Engineer: The target is a polyketide synthase from an unclassified Streptomyces, possibly just one domain of it.

Target sequence: MSSNIHPHSQEGLEAWLAEQIATHVGVPSGQILPDVDFADHGLESVSAFVLCGDIETYLDLAIEPTAAWDHPTVRALAQYLRGQLDLRDGPELSGLGSAKDHGGAGS

Starting minibinder: SFEPRKAHYVQFMQDIYDEMKEIVEEHPDAEGLKEKLEELGKVIEEAKKAKSEEELEEIWQEFVRLARQFLAILAEVLEEEAKKGGNQ

In silico complex, binder last:
């Protein structure tokens, strides 16, 4: 496991997701390919539901509970999650054009 | 909005329920699996009645928790059946 990846960057989310999916399907995380559908990796629907719950806990972020079906690859789901993180804090701050983060940089 | 999203969510829960039901039918003596499936079915009925995104999200998280428990029970059932199959 590499610690050099920023945890909530696109790349960090892809790495974390690949680890979770690999655990569910019983393979090394390097075998989870970012553009292959979860079902083609053998991820069952029950495990995908559990994954969505784990994502909400990991990111402390309310997401659509169907996210893993709507975005059924590591890359697509990571892109969705990055976008949701931006909507939570980034788009509002960007839309205001002048707001400064008071408690943290990069939420 | 909310109502089309809820309908989509409920359909996904039903699809997963149907997959678990097939597993339960393969293990008819496993009372714990059947009981968990019944709990999951009740959660789907609650989801059909949800009136807000917050309520639907809480129900979805309950479904996820129960699904995790179903998987844990299934692992126990499969282990016990392997022991009894070797005994039979």
């Amino acid at each position: 496991m590499s610690s050099n990846i920023h945890p909530h960057s696109q790349e960090g989310l892809e790495a974390w997701l690949a680890e979770q999916i690999a655990t569910h399907v019983g393979v090394p995380s390097g075998q989870i390919l970012p553009d292959v559908d979860f079902a083609d990796h053998g991820l069952e629907s029950v495990s995908a539901f559990v994954l969505c719950g784990d994502i909400e806990t990991y990111l402390d972020l309310a997401i659509e509970p169907t996210a893993a079906w709507d975005h059924p690859t590591v890359r697509a789901l990571a892109q969705y999650l990055r976008g949701q993180l931006d909507l939570r804090d980034g788009p509002e701050l960007s839309g205001l054009g002048s707001a400064k983060d008071h408690g943290g940089a990069g939420s | 909005s909310f109502e089309p999203r809820k309908a989509h969510y409920v359909q996904f829960m039903q699809d997963i329920y149907d997959e678990m039901k097939e597993i339960v039918e393969e293990h008819p003596d496993a009372e714990g699996l059947k009981e968990k499936l019944e709990e999951l079915g009740k959660v789907i009925e609650e989801a059909k009645k949800a009136k807000s995104e917050e309520e639907l999200e809480e129900i979805w998280q309950e479904f996820v928790r129960l699904a995790r428990q179903f998987l844990a029970i299934l692992a126990e059932v499969l282990e016990e059946e392997a022991k009894k199959g070797g005994n039979q």

Analyst: All structures and outcomes here are computed, so better and worse refer to predictions, with no affinity measured.

Engineer: What happens with the binder's Ile16 to Val in helix 1 and Gln61 to Glu in helix 3?

Analyst: The pair is predicted to be harmful, and the variant has no reliable pose. Ile16 sits against the target's Ser45, Val46, Phe49 and Trp69, and a shorter valine may underfill that space. Gln61 hydrogen-bonds to the target's Glu56, which a glutamate would probably repel. Either could be responsible.

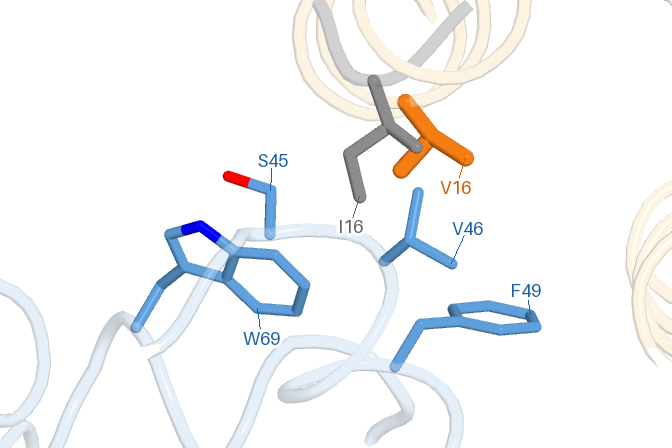
Ile16 to Val beside Ser45, Val46, Phe49 and Trp69, with the old side chain gray, the new one orange and target residues blue. Here and below, any dashes link polar atoms that lie close in one sampled model; the text goes by what most predictions agree on, which may be fewer bonds.

Engineer: And Leu74 to Tyr, in helix 3?

Analyst: That is predicted to be harmless, with no gain either. Neither side chain keeps a steady hold on the target, so the baseline, our best design so far, stays the same.

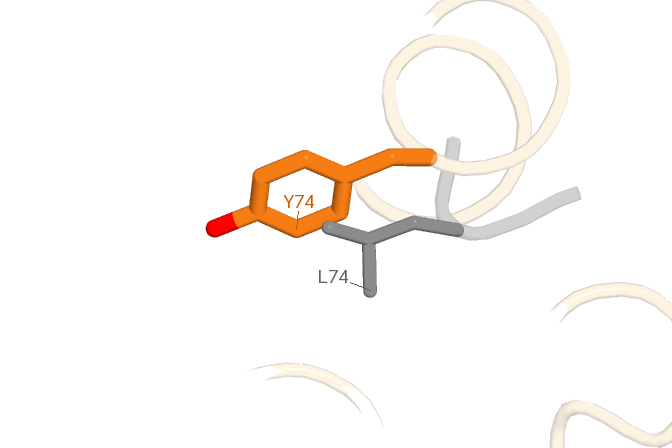
Leu74 to Tyr, with no target residue near enough to draw.

Engineer: How about Glu19 to Thr, Met20 to Asp and Arg68 to Met?

Analyst: Together they are predicted to be harmful, leaving the placement uncertain. In the baseline, Glu19 hydrogen-bonds to the target's Ser45, Met20 rests on its Val46, and Arg68 lies against its Val50 while forming a salt bridge with its Asp54. Methionine cannot make that bridge, and aspartate beside a hydrophobic valine is plausibly unfavorable.

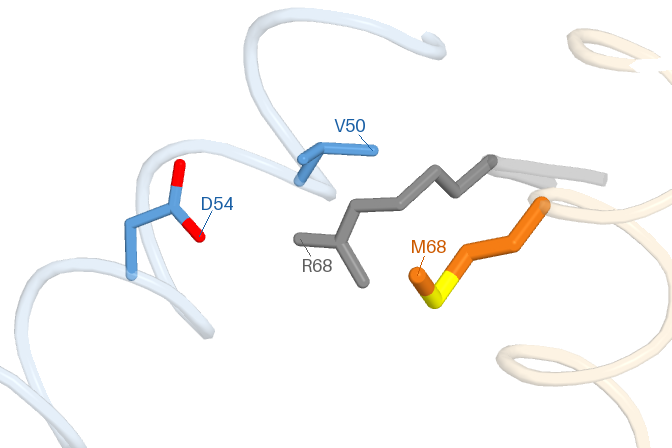
Arg68 to Met near the target's Val50 and Asp54.

Engineer: What about Phe12 to Trp in helix 1, with Glu57 to Arg in helix 3?

Analyst: This variant is predicted to be helpful and becomes the baseline. Trp12 keeps phenylalanine's contacts with the target's Phe49, Thr66 and Trp69, and also reaches its Pro65, donating a hydrogen bond to the backbone as phenylalanine's ring cannot. Glu57 sat near the target's like-charged Glu56, whereas Arg57 pairs with the target's Asp60. Both make chemical sense, so the credit cannot be divided.

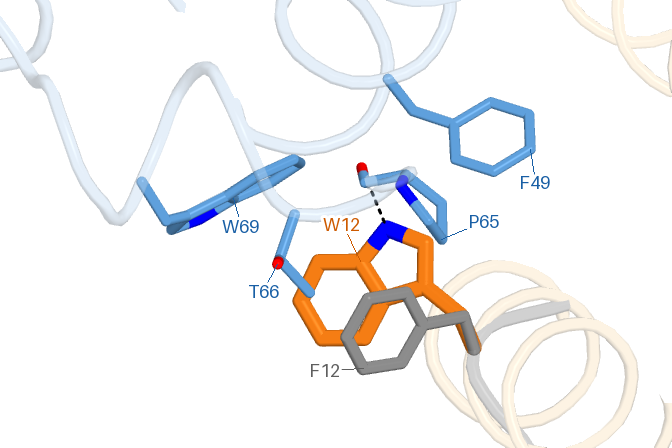
Phe12 to Trp among the target's Phe49, Pro65, Thr66 and Trp69, with the old binder laid onto the new pose.

Engineer: Suppose we take Arg5 to Met, His8 to Tyr and Ala67 to Tyr.

Analyst: That is predicted to be very harmful, and no dependable pose emerges. Arg5 only grazes the target's Ala62 to Glu64 stretch, His8 leans on its Pro65, and Ala67 just brushes its Val46 and Val50. A tyrosine may be too bulky, especially in place of alanine.

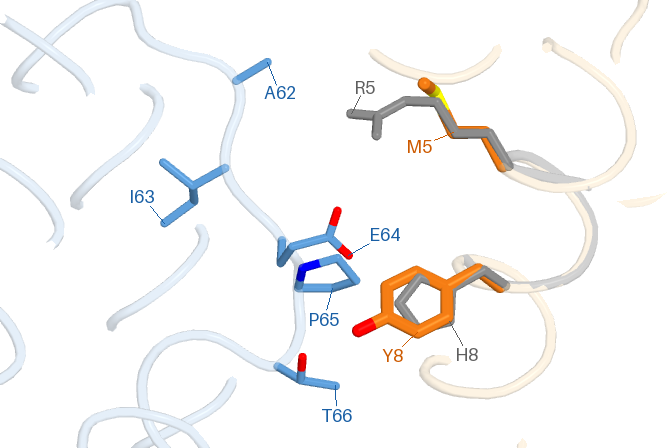
His8 to Tyr and Arg5 to Met near target residues Ala62 to Thr66, with the variant laid onto the earlier pose.

Engineer: And Arg5 to Met with Asp15 to Ala and Glu19 to Asp, all in helix 1?

Analyst: These are predicted to be helpful, and all are carried forward. Met5 and Ala15 have no steady target contact, and Asp19 retains the hydrogen bond to the target's Ser45, so the contacts don't explain the gain. Since Met5 is tolerated here, suspicion for the previous loss shifts toward the tyrosines.

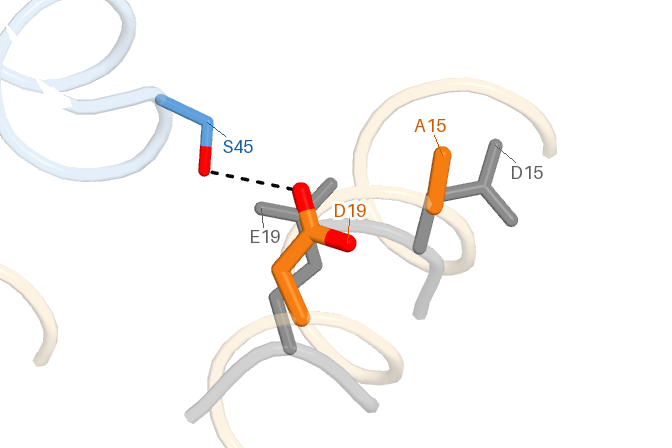
Glu19 to Asp and Asp15 to Ala, with the target's Ser45.

Engineer: What do Gln11 to Gly, Met20 to Phe and Asn87 to Leu do?

Analyst: The combination is predicted to be strongly harmful, with no trustworthy placement. Of the original residues, only Met20 holds onto the target, at Val46. Phenylalanine is stiffer than methionine and glycine can loosen a helix, but nothing here singles out a cause.

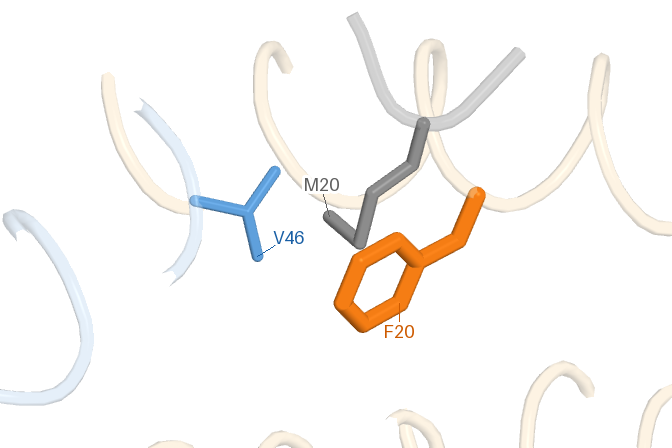
Met20 to Phe beside the target's Val46.

Engineer: How do Arg57 to Tyr and Arg68 to Asn fare, both in helix 3?

Analyst: They too are predicted to be very harmful. Position 57 trades contact with the target's Ala62 for contact with its Glu56. Asn68 still touches the target's Val50 but loses the salt bridge to its Asp54. Removing positive charges that face an acidic surface is a likely explanation.

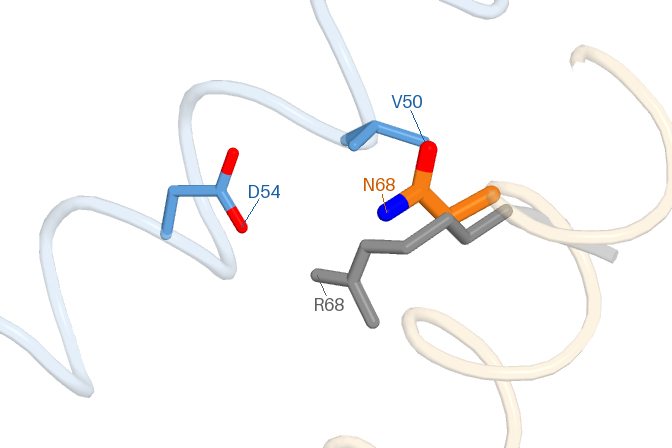
Arg68 to Asn near the target's Val50 and Asp54.

Engineer: Next, Met13 to Leu in helix 1 and Leu71 to Met in helix 3?

Analyst: The prediction is that they are harmful. Leu13 settles against the target's Phe49, which methionine only skimmed, and Met71 spreads beyond the target's Val46 to its His24, Ser47 and Val50. The added contacts don't account for the loss; touching more of the target need not mean fitting it better.

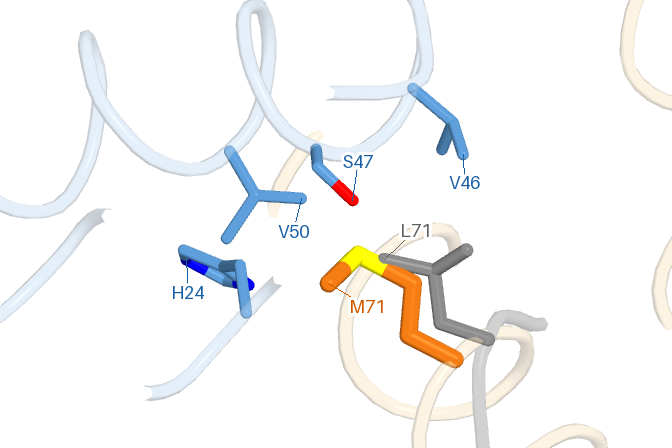
Leu71 to Met among the target's His24, Val46, Ser47 and Val50.

Engineer: What of Gln11 to Gly with Asp19 to Glu?

Analyst: This pair is predicted to be helpful and joins the baseline. Gly11 makes no steady contact, and the restored Glu19 only brushes the target's Ser45, where aspartate had a hydrogen bond. Elsewhere, the binder's Gln61 gains a hydrogen bond to the target's Thr57. The benefit may be indirect, perhaps a small adjustment in how the helices sit.

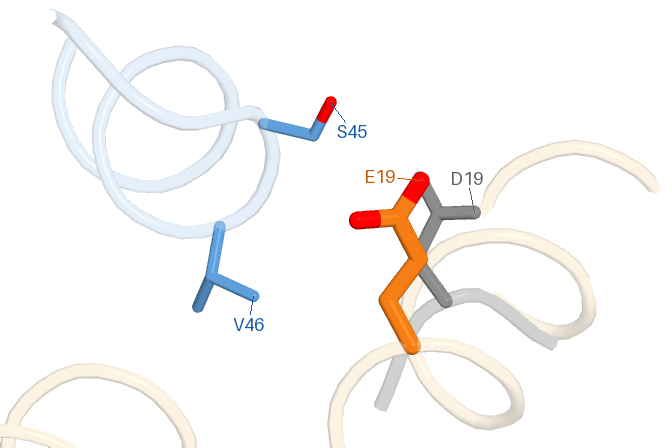
Asp19 to Glu near the target's Ser45 and Val46.

Engineer: Consider Trp60 to Val, Val64 to Asn and Arg68 to Thr, along helix 3.

Analyst: That set is predicted to be highly harmful. Trp60 covers the target's Phe49, Cys52, Gly53, Glu56 and Pro65, and valine keeps only Phe49 and Pro65. Asn64 hydrogen-bonds to the backbone of the target's Phe49 but gives up valine's packing on its Val50 and Gly53. Thr68 loses the bridge to the target's Asp54.

The binder's Glu19 gains backbone hydrogen bonds, while its His8, Tyr9 and Gln61 lose hydrogen bonds. With so much altered, no single change can take the blame.

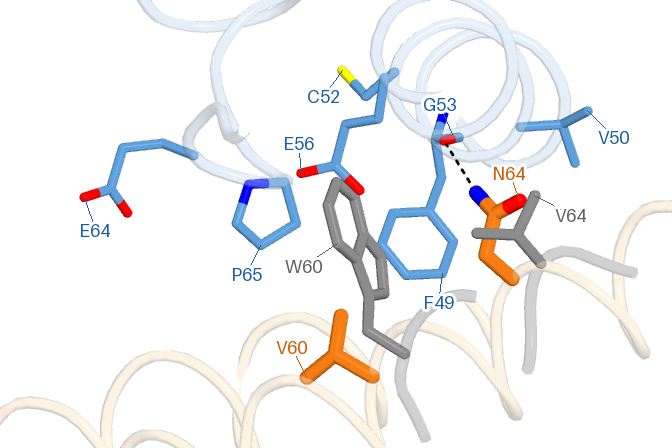
Trp60 to Val and Val64 to Asn facing the target's Phe49, Val50, Gly53, Glu56 and Pro65.

Engineer: And Ile16 to Phe, Arg57 to Tyr and Arg68 to Met?

Analyst: Again the variant is predicted to be very harmful, this time without a convincing pose. A ring may crowd the space Ile16 fills between the target's Ser45, Val46, Phe49 and Trp69. The other changes remove Arg57's current salt bridge to the target's Glu56 and Arg68's to its Asp54.

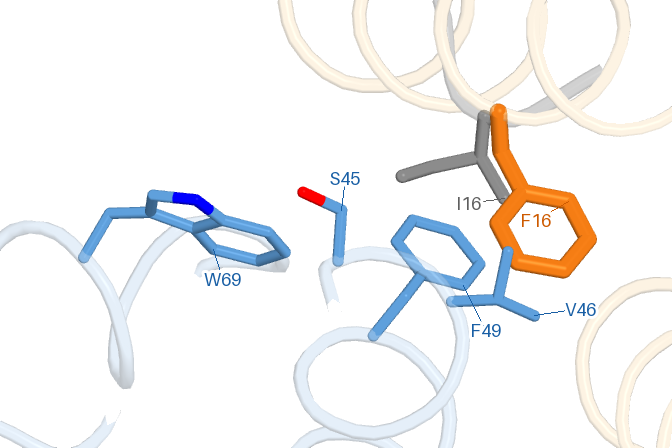
Ile16 to Phe among the target's Ser45, Val46, Phe49 and Trp69, with the variant laid onto the earlier pose.

Engineer: What about Ala67 to Leu with Leu71 to Met?

Analyst: These helix 3 changes are predicted to be severely harmful, and the binder finds no clear placement. Ala67 lies at the edge of the target's Val50, and Leu71 rests on its Val46. Both larger replacements for Ala67 have now appeared in much poorer variants, suggesting limited room, although Met71 was also part of an earlier loss.

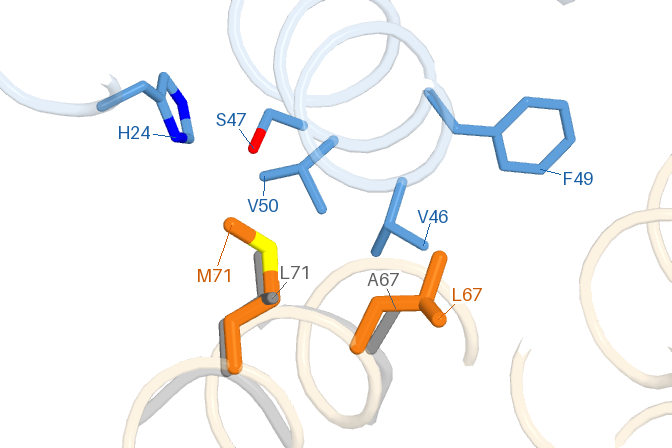
Leu71 to Met and Ala67 to Leu near the target's His24, Val46, Ser47, Phe49 and Val50.

Engineer: What does Trp60 to Val do alone?

Analyst: Alone it is predicted to be helpful, and it enters the baseline. Tryptophan's broad contact shrinks to a light touch on the target's Pro65, and the pose shifts. The binder's His8 switches its hydrogen bond from the target's Glu64 to its Asp70. The binder's Tyr9 leaves the target's Ile63 backbone and Pro65 to hydrogen-bond with its Glu64 and pack on its Thr66.

The bulky ring may have been blocking a better arrangement. This also suggests that Asn64, Thr68 or both drove the earlier loss involving Val60.

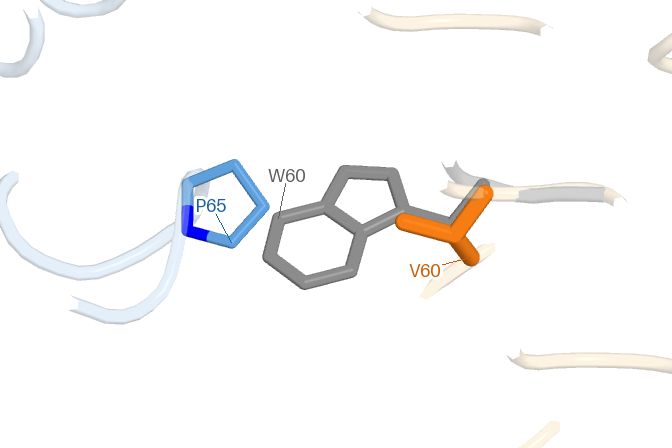
Trp60 to Val near the target's Pro65, with the old binder laid onto the new pose.

Engineer: How about Lys6 to Arg and Met20 to Phe, in helix 1?

Analyst: The two are predicted to be harmful. Position 6 has no steady target contact either way, and Phe20 rests on the target's Val46 as methionine did. The contacts leave this result unexplained.

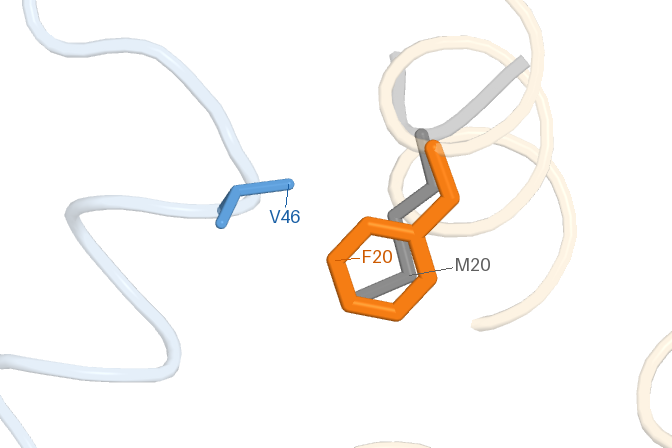
Met20 to Phe next to the target's Val46.

Engineer: And Glu19 to Leu with Met20 to Glu?

Analyst: They are predicted to be very harmful, and the pose becomes unreliable. In this baseline, Glu19 hydrogen-bonds to the target's Ser45 side chain and the backbone of its Ser45 and Val46, despite the like-charged Glu44 nearby. Leucine's side chain cannot do that. Glu20 would also put a charge against the target's Val46, so polar and hydrophobic groups may both be misplaced.

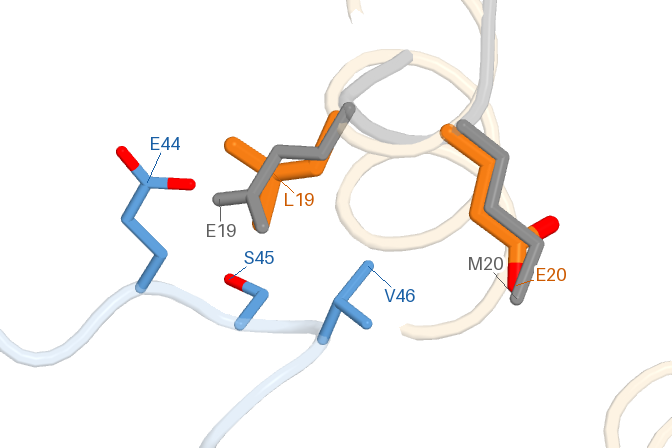
Glu19 to Leu and Met20 to Glu near the target's Glu44, Ser45 and Val46, with the variant laid onto the earlier pose.

Engineer: What happens with Trp12 to Thr and Arg68 to Tyr?

Analyst: This variant is also predicted to be strongly harmful, with no credible pose. Threonine is probably too small to span the target's Phe49, Pro65, Thr66 and Trp69 as Trp12 does. Since the shift, Arg68 lies against the target's Phe49 and bridges to its Glu56, and tyrosine lacks the charge for that bridge.

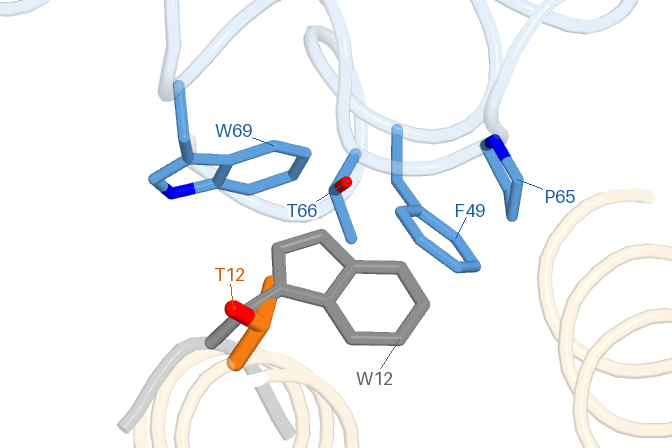
Trp12 to Thr among the target's Phe49, Pro65, Thr66 and Trp69.

Engineer: Then Met20 to Phe and Ile23 to Met in helix 1, with Gln61 to Ala in helix 3?

Analyst: Together these are predicted to be helpful, and all enter the baseline. Phe20 stays on the target's Val46, and Met23 reaches that valine where isoleucine did not, plausibly giving it better hydrophobic cover. Gln61 no longer had a steady contact to lose. Phe20 appeared in two poorer variants, so its value may depend on the accompanying changes.

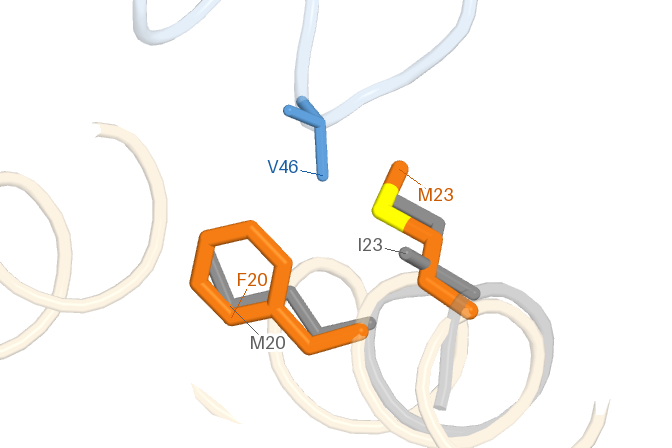
Met20 to Phe and Ile23 to Met beside the target's Val46.

Engineer: What about Tyr9 to Asp and Trp12 to Phe?

Analyst: That pair is predicted to be very harmful, so the baseline stands. Asp9 loses tyrosine's hydrogen bond to the target's Glu64, only grazes its Thr66, and brings negative charge toward an acidic loop. Phe12 touches the same target residues as tryptophan. Position 9 therefore seems the likelier cause, though the smaller ring may contribute.

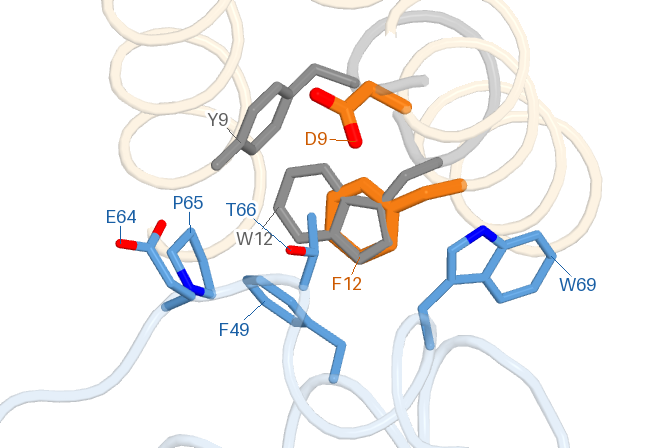
Trp12 to Phe and Tyr9 to Asp near the target's Phe49, Glu64, Pro65, Thr66 and Trp69.

Engineer: Which design is best overall?

Analyst: The one carrying Arg5 to Met, Gln11 to Gly, Phe12 to Trp, Asp15 to Ala, Met20 to Phe, Ile23 to Met, Glu57 to Arg, Trp60 to Val and Gln61 to Ala. It is predicted to be far better than the start, with a confidently modelled interface.

Final sequence: SFEPMKAHYVGWMQAIYDEFKEMVEEHPDAEGLKEKLEELGKVIEEAKKAKSEEELREIVAEFVRLARQFLAILAEVLEEEAKKGGNQ

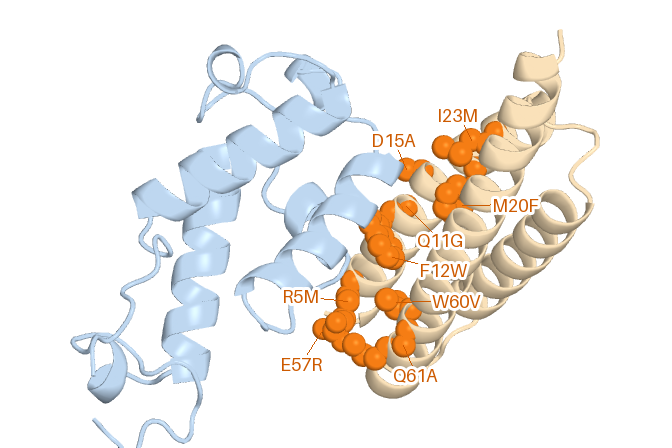
The final complex, with the target pale blue, the binder pale orange and side chains that differ from the start as orange spheres.

Engineer: So what does this target want from a binder?

Analyst: The predictions favor hydrophobic cover centered on the target's Phe49, supplied by the binder's Trp12, Ile16, Val64, Ala67 and Leu71. Position 12 suits a large aromatic that also reaches the target's Pro65, Thr66 and Trp69, while 16 suits a medium aliphatic side chain. The binder's Phe20 and Met23 cover the target's Val46, and its Ala15 meets the target's Trp69.

Around that core, they favor arginines at binder positions 57 and 68, pairing with the target's Glu64 and Glu56. Hydrogen bonds link the binder's His8 to the target's Asp70, Tyr9 to its Glu64, and a carboxylate at 19 to its Ser45.

They weigh against bulk at binder positions 60 and 67, acidic residues at 9, 20 and 61, and losing either arginine. Only the preference at 60 rests on an isolated change; the rest is inferred from changes made together.